Biochemist: What stands out on this target is a tyrosine on an exposed strand, with a glycine beside it and charged residues nearby. The protein is a DUF2283 domain-containing protein from Flavobacteriales, and its sequence is: MKKKSLVLKLSDNSEVGYLYLPNHPGIGVKGASVKQLPIQKLIKGYKGADIYFDFNDKDELIGIEVLD

The binder is an antibody Fv, and residue numbers simply run along each chain. Its starting heavy and light chains are: VH: EVQLVESGAEVKKPGASVKVSCKASGYTFKKQPMHWVRQAPGQRLEWMGWIRLFIPNTKYSQKFQDRVTITRDTSASTAYMELSSLRSEDTAIYYCARSDRKPSYDSDDGVYHYYIYWGQGTLVTVSS VL: QSALTQPASVSGSPGQSITISCTGTSSDFGEDTYQSWFQQHPGKAPKLMLYDVSNRASGVSSRFSGSKSGNTASLTISGLQAEDEADYYCSSQDFGNSIVFGGGTKLTVL

Predicted complex (target, then binder):
């Protein structure tokens, strides 16, 4: 049984999206992410939209940012 | 077509605060973070911090973290840098910069691109 | 965090090549960092010349090239021209999180 749902936020022109993963402390919590890595760090030769991974201070992935 | 236009020059007394604005146009403001960089006369560039604009997150240089606050108003496409407890050594030109976070692939031309755009700079003078 | 180390000045004659070095610590040049070079003329904002060591920014002449060995990045300008006279800054950027700049190098074209 999950306590938190996936939450997708889109900008008003849908050019930026953010996916809150279930372990994210919640919308509006400042300083939740302490490190952001681009997808190119994880997938060599990546071709596609810009994707960034937010990590907390325990090195856990908590969110995904996508630029269109 | 990308433009960053900063607020005008400021003259401040020691102990005051200054808030410099940076209005962006020609791109989707929320897509890229905004950095603040200063340069004292005859000195090197100093990174002060940045803000991610859609899901706001900030990071400050250790040197400035006690005195700097970086904010944004997405409805006005404007970023702000506020520096408090000003000293004479804070006399500098303050730049905003919109920087790509990493080279990104453009499927239309098949190559990677990386862009940085700077404001014109705001001179802040701190004198008694 | 100290600035990256650059020579304070370099000079060259028109048509010559010069190289500007930029040295940091192993943490400044760690696996998760990118090195860039900026040109700054007096009274102007910096201009990106090279990113991620050796890639030229849009519109930058092929006379500008870059390399890296260990904890030292290098900017080479061949075929020096009077317009190349400027201050040059290197930087190391931690995947878009934070930036450290070099102390800057004044290039004089004699």
């Amino acid at each position: 049984m999950k306590k938190k749902s996936l939450v997708l936020k889109l900008s008003d022109n849908s050019e930026v999206g953010y996916l809150y993963l279930p372990n994210h402390p919640g919308i509006g919590v400042k300083g939740a992410s302490v490190k952001q890595l681009p997808i190119q760090k994880l997938i060599k030769g990546y071709k596609g939209a810009d994707i960034y991974f937010d990590f907390n201070d325990k090195d856990e992935l908590i969110g995904i940012e996508v630029l269109d | 077509e990308v433009q960053l236009v900063e607020s005008g020059a400021e003259v401040k007394k020691p102990g005051a605060s200054v808030k410099v604005s940076c209005k962006a146009s020609g791109y989707t403001f929320k897509k890229q973070p905004m950095h603040w960089v200063r340069q004292a006369p005859g000195q090197r560039l100093e990174w002060m911090g940045w803000i991610r604009l859609f899901i706001p997150n900030t990071k400050y240089s250790q040197k400035f973290q006690d005195r700097v606050t970086i904010t944004r108003d997405t409805s006005a496409s404007t970023a702000y840098m506020e520096l408090s407890s000003l000293r004479s050594e804070d006399t500098a030109i303050y730049y905003c910069a919109r920087s790509d976070r990493k080279p990104s692939y453009d499927s239309d031309d098949g190559v990677y691109h990386y862009y940085i755009y700077w404001g014109q700079g705001t001179l802040v003078t701190v004198s008694s | 965090q100290s600035a990256l180390t650059q020579p304070a000045s370099v000079s060259g004659s028109p048509g010559q090549s010069i190289t500007i070095s930029c040295t940091g610590t192993s943490s400044d040049f760690g696996e998760d960092t990118y090195q860039s070079w900026f040109q700054q003329h007096p009274g102007k904002a910096p201009k990106l010349m090279l990113y991620d060591v050796s890639n030229r920014a849009s519109g930058v002449s092929s006379r500008f090239s870059g390399s890296k060995s260990g904890n030292t990045a290098s900017l080479t300008i061949s075929g020096l021209q009077a317009e190349d006279e400027a201050d040059y800054y290197c930087s190391s950027q931690d995947f878009g999180n934070s930036i450290v700049f070099g102390g800057g190098t004044k290039l004089t074209v004699l």

What holds the two together at the start?

Structural biologist: First, a caution: every structure and outcome here is computed by a prediction model, and none is measured. In the starting model, heavy Phe54 and Ile55, both in CDR-H2, cover the target's Tyr18. Around them, heavy Lys31 pairs with the target's Glu15, heavy Arg52 with its Asp54 and Glu65, and heavy Arg101 with its Glu65. On the light chain, Asp32 pairs with the target's Lys41.

Biochemist: Take heavy lysine 31 to histidine in CDR-H1, together with heavy isoleucine 55 to valine in CDR-H2. How does that design fare?

Structural biologist: It is disfavored by the calculation, so the start remains the running best. Lys31 made a salt bridge to the target's Glu15 and bonded to the backbone of its Asp68; His31 loses both and contacts Gln36, Tyr52, Glu65 and Leu67 instead. Val55 keeps Tyr18 but gives up Lys9 and Tyr20. Histidine is mostly neutral, which probably suits this acidic patch less well, though the smaller valine may share the blame.

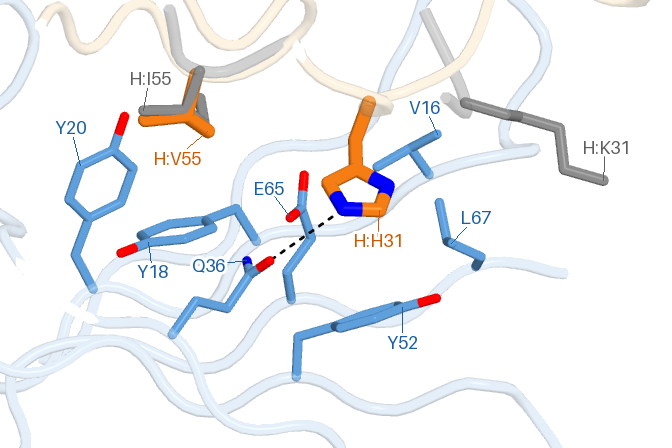
Heavy lysine 31 to histidine and isoleucine 55 to valine, old side chains in gray and new in orange, near the target's Tyr18, Tyr52, Glu65 and Leu67 in blue. Dashes in these pictures mark polar contacts in a single prediction; the description keeps to bonds found in a majority of the models.

Biochemist: Next, heavy phenylalanine 54 to methionine in CDR-H2, with heavy serine 104 to leucine in CDR-H3.

Structural biologist: Predicted binding is weaker, and the start stays in place. Phe54 lay across the target's Lys9, Leu10, Ser11, Val16, Gly17 and Tyr18, whereas Met54 keeps only the first three. Leu104 finds no lasting partner. The likely cost is the lost aromatic surface, but the two replacements aren't separated.

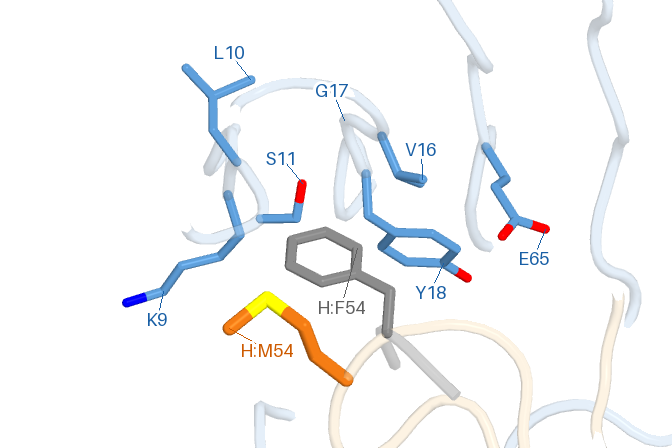
Heavy phenylalanine 54 to methionine, near the target's Lys9, Val16, Gly17 and Tyr18.

Biochemist: What about heavy lysine 30 to glycine in CDR-H1, heavy tyrosine 112 to alanine in CDR-H3 and light asparagine 97 to aspartate in CDR-L3?

Structural biologist: The trio is predicted to be tolerated, with binding about level, so it isn't carried forward. Lys30 only grazed the target's Ser11, Asp12 and Val16, and Gly30 still brushes Val16. Position 112 has no steady contact either way, and light Asp97 loses a faint touch on Lys35 and Gln36. Residues with so little contact probably have little to lose.

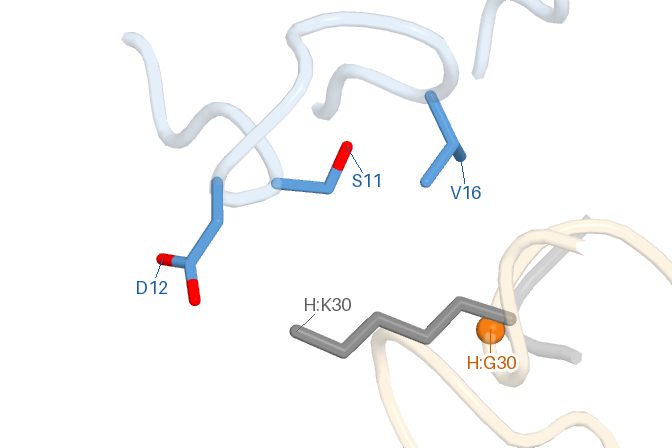
Heavy lysine 30 to glycine, near the target's Ser11, Asp12 and Val16.

Biochemist: Now four on the heavy chain: lysine 31 to arginine and glutamine 32 to proline in CDR-H1, phenylalanine 54 to leucine in CDR-H2, and tyrosine 115 to phenylalanine in CDR-H3.

Structural biologist: This design is predicted to be severely damaging, and the start is kept. The model can't place the binder reliably, so there are no new contacts to compare. What was at stake is clear: Lys31's bonds to the target's Glu15 and Asp68, and Phe54's broad hydrophobic cover. Gln32 merely skimmed Leu67, and Tyr115 had no steady contact. Nothing here shows which replacement is responsible.

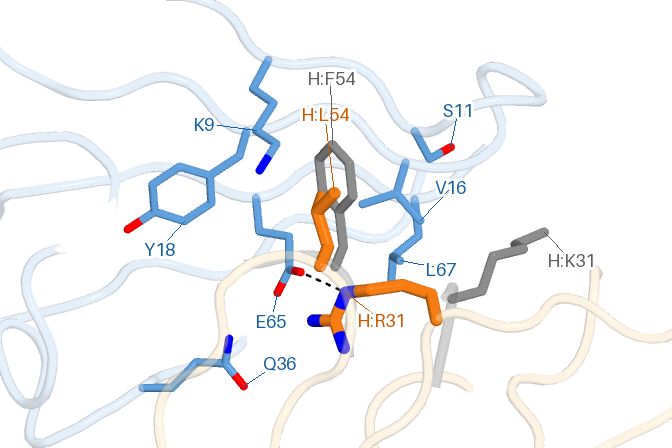
Heavy lysine 31 to arginine and phenylalanine 54 to leucine, near the target's Lys9, Val16, Tyr18 and Leu67.

Biochemist: Suppose heavy lysine 31 to arginine comes instead with heavy proline 56 to aspartate in CDR-H2?

Structural biologist: That pair is favored by the calculation and becomes the running best. Arg31 bonds to the backbone of the target's Glu15 and still rests against Val16, though it gives up Leu67 and Asp68. Pro56 touched nothing steadily; Asp56 forms a salt bridge with the target's Lys30. Neighboring heavy Lys59 also gains a bond to the backbone of Val34. The new opposite-charge pair is a plausible source of the gain, but Arg31 arrives with it.

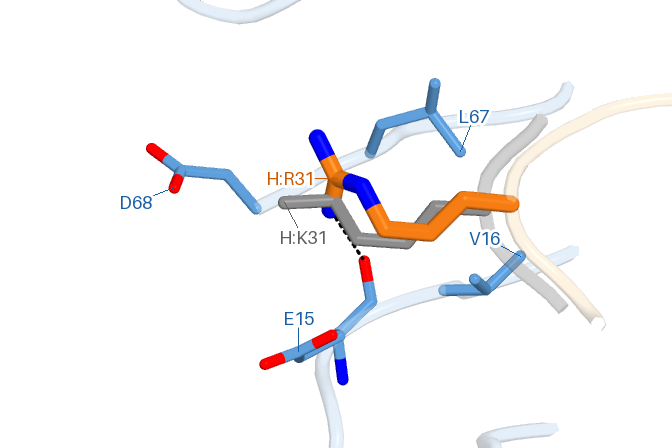
Heavy lysine 31 to arginine, near the target's Glu15, Val16, Leu67 and Asp68.

Biochemist: From there, heavy arginine 52 to lysine and lysine 59 to alanine, both in CDR-H2, with light aspartate 32 to threonine in CDR-L1 and light phenylalanine 95 to tryptophan in CDR-L3?

Structural biologist: Predicted binding is far weaker, and the running best is unchanged. Again the model finds no dependable placement, so only the old contacts can be read. Arg52 bridged the target's Asp54 and Glu65, Lys59 held the backbone of Val34, light Asp32 paired with Lys41, and light Phe95 lay on Leu37 and Pro38. Alanine and threonine can't replace the charges they remove, which may contribute, but the four effects can't be untangled.

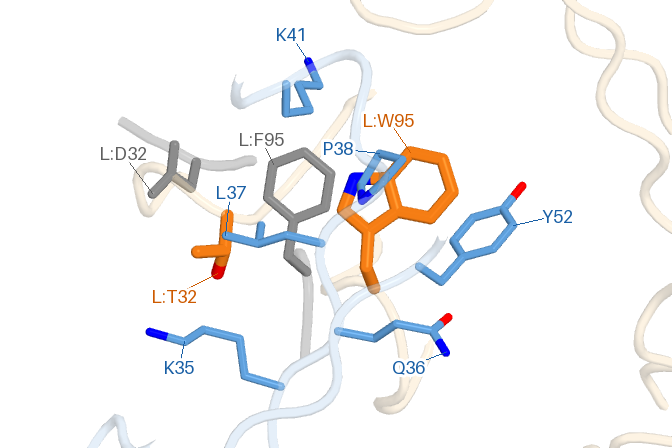
Light aspartate 32 to threonine and phenylalanine 95 to tryptophan, near the target's Leu37, Pro38 and Lys41.

Biochemist: Consider heavy threonine 28 to valine in CDR-H1, plus three in CDR-H2: arginine 52 to glutamine, phenylalanine 54 to glutamine and lysine 59 to histidine.

Structural biologist: The calculation disfavors the set, which is dropped. Val28 loses the bond Thr28 made to the target's Glu15. Gln52 keeps a bond to Glu65 but no salt bridge, and Gln54 keeps only Ser11 and Val16 from Phe54's wide footprint. His59 trades the backbone of Val34 for Ser33. The whole binder also shifts. Swapping charged and aromatic groups for neutral polar ones probably hurts, without showing which swap matters most.

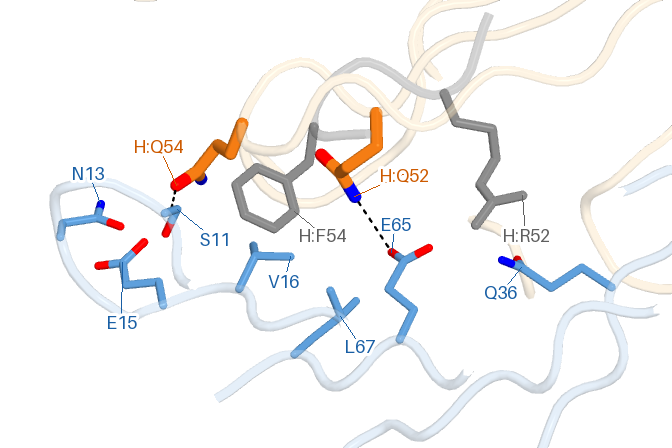
Heavy arginine 52 to glutamine and phenylalanine 54 to glutamine, near the target's Ser11, Val16, Gln36 and Glu65.

Biochemist: And heavy threonine 28 to serine and lysine 30 to leucine in CDR-H1, leucine 53 to isoleucine in CDR-H2, and tyrosine 105 to glutamate in CDR-H3?

Structural biologist: Together they are predicted to be advantageous, and this is the new running best. Ser28 preserves the bond to the target's Glu15. Leu30 makes only glancing contact with Ser11, Glu15 and Val16, while positions 53 and 105 have no steady partner before or after. Elsewhere, heavy Arg31 now rests on Glu15, but heavy Lys102 loses Gln40 and Asp50. These contacts don't explain the gain.

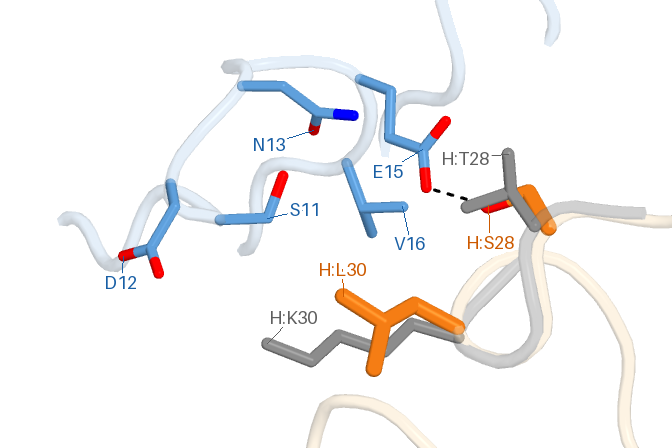
Heavy threonine 28 to serine and lysine 30 to leucine, near the target's Ser11, Glu15 and Val16.

Biochemist: Building on that, heavy serine 28 to asparagine in CDR-H1, asparagine 57 to aspartate in CDR-H2 and aspartate 109 to glutamine in CDR-H3?

Structural biologist: Predicted binding is stronger again, so all three are carried forward. Asn28 retains the bond to the target's Glu15. Asn57 had held Ser33; Asp57 instead lies against Lys30 and bonds to the backbone of Gly31. Position 109 has no steady contact in either version. A second acidic side chain beside a lysine is a reasonable explanation, though not an isolated one.

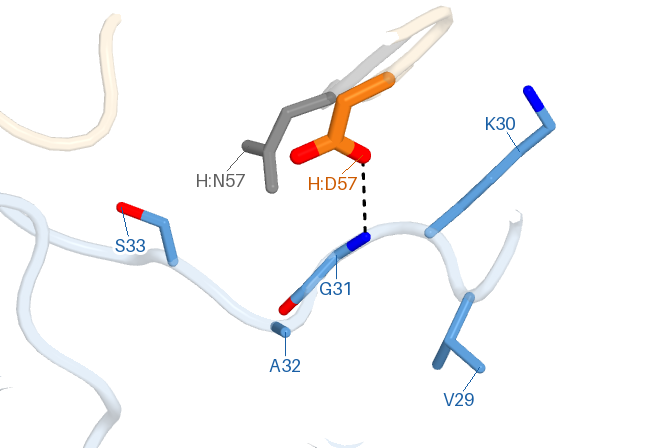
Heavy asparagine 57 to aspartate, near the target's Lys30, Gly31 and Ser33.

Biochemist: With that as the running best, try heavy aspartate 57 to tyrosine and threonine 58 to glycine in CDR-H2, and valine 111 to leucine in CDR-H3.

Structural biologist: The calculation turns against this design, and it is set aside. Tyr57 moves to the target's Ser33, abandoning Lys30 and Gly31, and heavy Asp56 loses its bonds to Lys30 as well. Gly58 drops a faint touch on the same loop. Leu111 keeps Pro38 and Tyr52 and adds Gln36, so its contacts show no obvious fault. Losing negative charge beside Lys30 is the likelier problem.

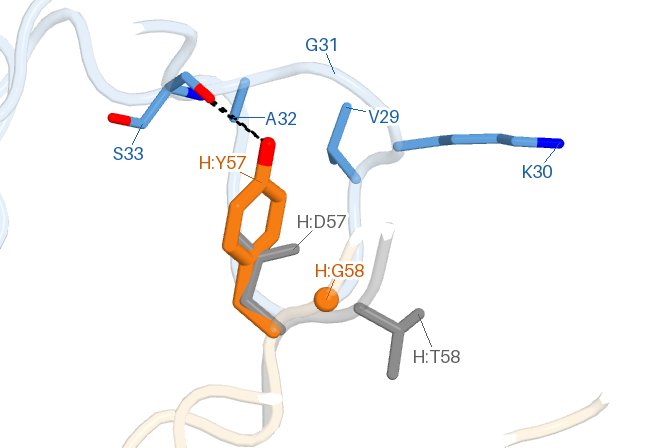
Heavy aspartate 57 to tyrosine and threonine 58 to glycine, near the target's Lys30, Gly31 and Ser33.

Biochemist: How about heavy isoleucine 55 to tyrosine in CDR-H2, with arginine 101 to asparagine and glycine 110 to leucine in CDR-H3?

Structural biologist: Much weaker binding is predicted, leaving the running best as it was. Tyr55 still meets the target's Tyr18, and Leu110 gains Pro38 and Gln40. Asn101 keeps Tyr52 but loses Arg101's bond to Gln36 and salt bridge to Glu65. Heavy Phe54 also loses its hold on Tyr18. Neutral asparagine can't replace arginine's charge, which may explain much of the drop, though the bulkier neighbors could contribute.

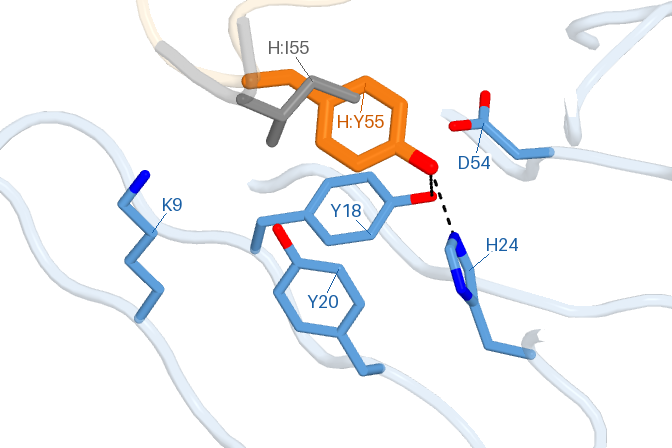
Heavy isoleucine 55 to tyrosine, near the target's Lys9, Tyr18 and Tyr20.

Biochemist: Then heavy phenylalanine 54 to serine and aspartate 57 to glycine, both in CDR-H2?

Structural biologist: The pair is predicted to be highly damaging and goes no further. Phe54 covered the target from Lys9 to Ser11 and from Val16 to Tyr18; Ser54 is left with one bond to Glu65. Gly57 has no steady contact, and heavy Asp56 loses Lys30 too. Serine is too small and polar to replace the aromatic ring, and glycine has no charge to offer, so both probably cost something.

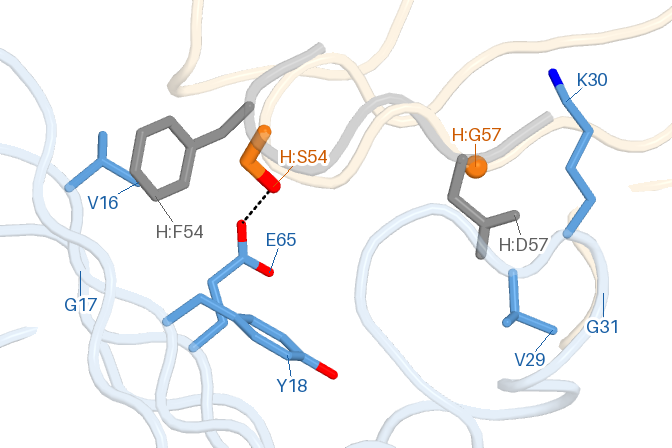
Heavy phenylalanine 54 to serine and aspartate 57 to glycine, near the target's Val16, Tyr18, Lys30 and Glu65.

Biochemist: Would milder versions behave differently: heavy phenylalanine 54 to leucine and aspartate 57 to asparagine in CDR-H2, with glutamine 109 to serine and valine 111 to proline in CDR-H3?

Structural biologist: They are still disfavored by the calculation, and the running best stands. Leu54 keeps Lys9, Ser11, Val16 and Gly17 on the target but loses Leu10 and Tyr18. Asn57 bonds to the backbone of Ala32 and Ser33 rather than meeting Lys30. Ser109 brushes Gln40, and Pro111 keeps Pro38 and Tyr52. The binder shifts, and heavy Arg31 loses a salt bridge to Asp50. The missing ring and missing charge are likely contributors, not proven ones.

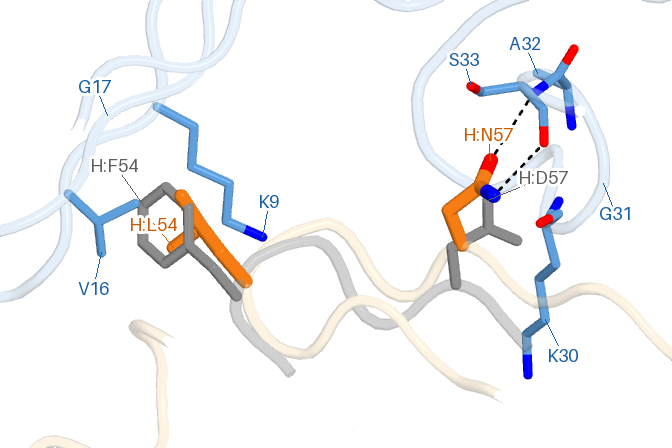
Heavy phenylalanine 54 to leucine and aspartate 57 to asparagine, near the target's Lys9, Val16, Lys30 and Ser33.

Biochemist: What if the ring stays: heavy phenylalanine 54 to tyrosine, with aspartate 56 to isoleucine and threonine 58 to asparagine in CDR-H2, and light phenylalanine 95 to proline in CDR-L3?

Structural biologist: Weaker binding is predicted here too, so nothing is adopted. Tyr54 covers the same target residues as Phe54 and bonds to the backbone of Leu10 and Ser11. Ile56, however, loses Asp56's salt bridge to Lys30, and heavy Asp57 leaves that lysine as well. Asn58 changes little, while light Pro95 still meets Lys35. The uncharged isoleucine is the likeliest weak point, but tyrosine 54 isn't cleared.

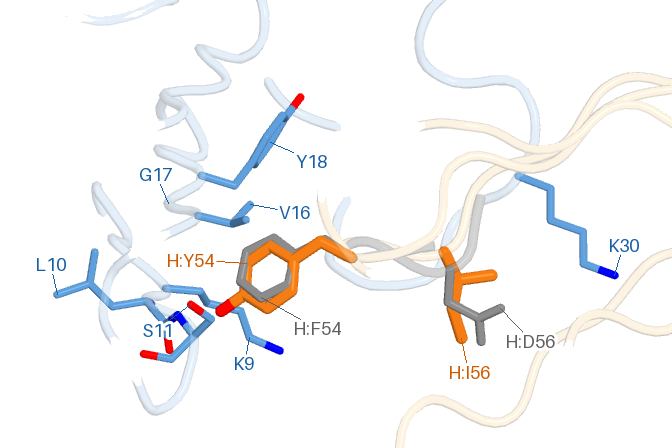
Heavy phenylalanine 54 to tyrosine and aspartate 56 to isoleucine, near the target's Lys9, Ser11, Tyr18 and Lys30.

Biochemist: And heavy leucine 30 to threonine in CDR-H1, with glutamate 105 to arginine in CDR-H3?

Structural biologist: This one is predicted to be damaging, and it is not kept. Leu30 skimmed the target's Ser11 and Val16; Thr30 skims only Val16. Glu105, which by now lies against Gln40, gives way to an arginine without a steady partner. Heavy Arg31 also swaps its salt bridge with Asp50 for the backbone of Glu15. The lost contacts are a possible reason, but they are modest and the two replacements aren't separated.

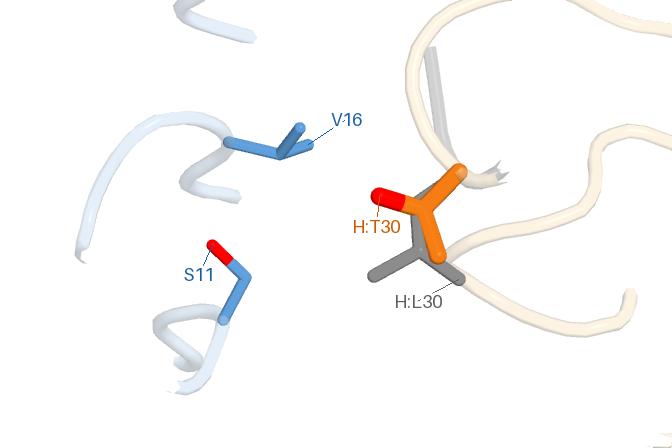
Heavy leucine 30 to threonine, near the target's Ser11 and Val16.

Biochemist: So which design finishes on top?

Structural biologist: The one that introduced heavy Asn28, Asp57 and Gln109 on top of the earlier gains. Its predicted binding is far stronger than the start's, and its sequence is: VH: EVQLVESGAEVKKPGASVKVSCKASGYNFLRQPMHWVRQAPGQRLEWMGWIRIFIDDTKYSQKFQDRVTITRDTSASTAYMELSSLRSEDTAIYYCARSDRKPSEDSDQGVYHYYIYWGQGTLVTVSS VL: QSALTQPASVSGSPGQSITISCTGTSSDFGEDTYQSWFQQHPGKAPKLMLYDVSNRASGVSSRFSGSKSGNTASLTISGLQAEDEADYYCSSQDFGNSIVFGGGTKLTVL

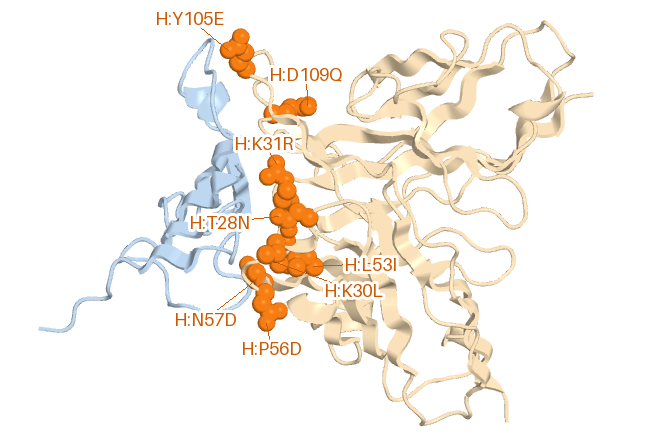
The whole final complex, with the target in pale blue, the binder in pale orange and the side chains that differ from the start as orange spheres.

Biochemist: What, then, does this target want from a binder?

Structural biologist: The predictions favor a large aromatic at heavy 54, over the target's Lys9 to Ser11 and Val16 to Tyr18. Methionine, leucine, glutamine and serine all appear in disfavored designs; tyrosine does too, but alongside the loss of Asp56. Beside it, isoleucine 55 is the safer choice, since valine and tyrosine came only in weaker combinations.

They also favor matching charges. Arginines at heavy 52 and 101 face the target's Asp54 and Glu65, and their tested substitutes all sat in disfavored sets. Arginine at heavy 31 suits the acidic surroundings, although it also appeared in one failed combination. Aspartates at heavy 56 and 57 suit Lys30, so avoid neutral residues there. A small polar residue at heavy 28 keeps the bond to Glu15, which valine loses.

Around the target's Pro38, heavy Pro103 and Val111 supply compact hydrophobic contact. The evidence is thinner for heavy 30 and 105, where leucine and glutamate were favored only in company, and for light Phe95, whose substitutes were never tested alone. Whether any of these designs really binds remains unknown.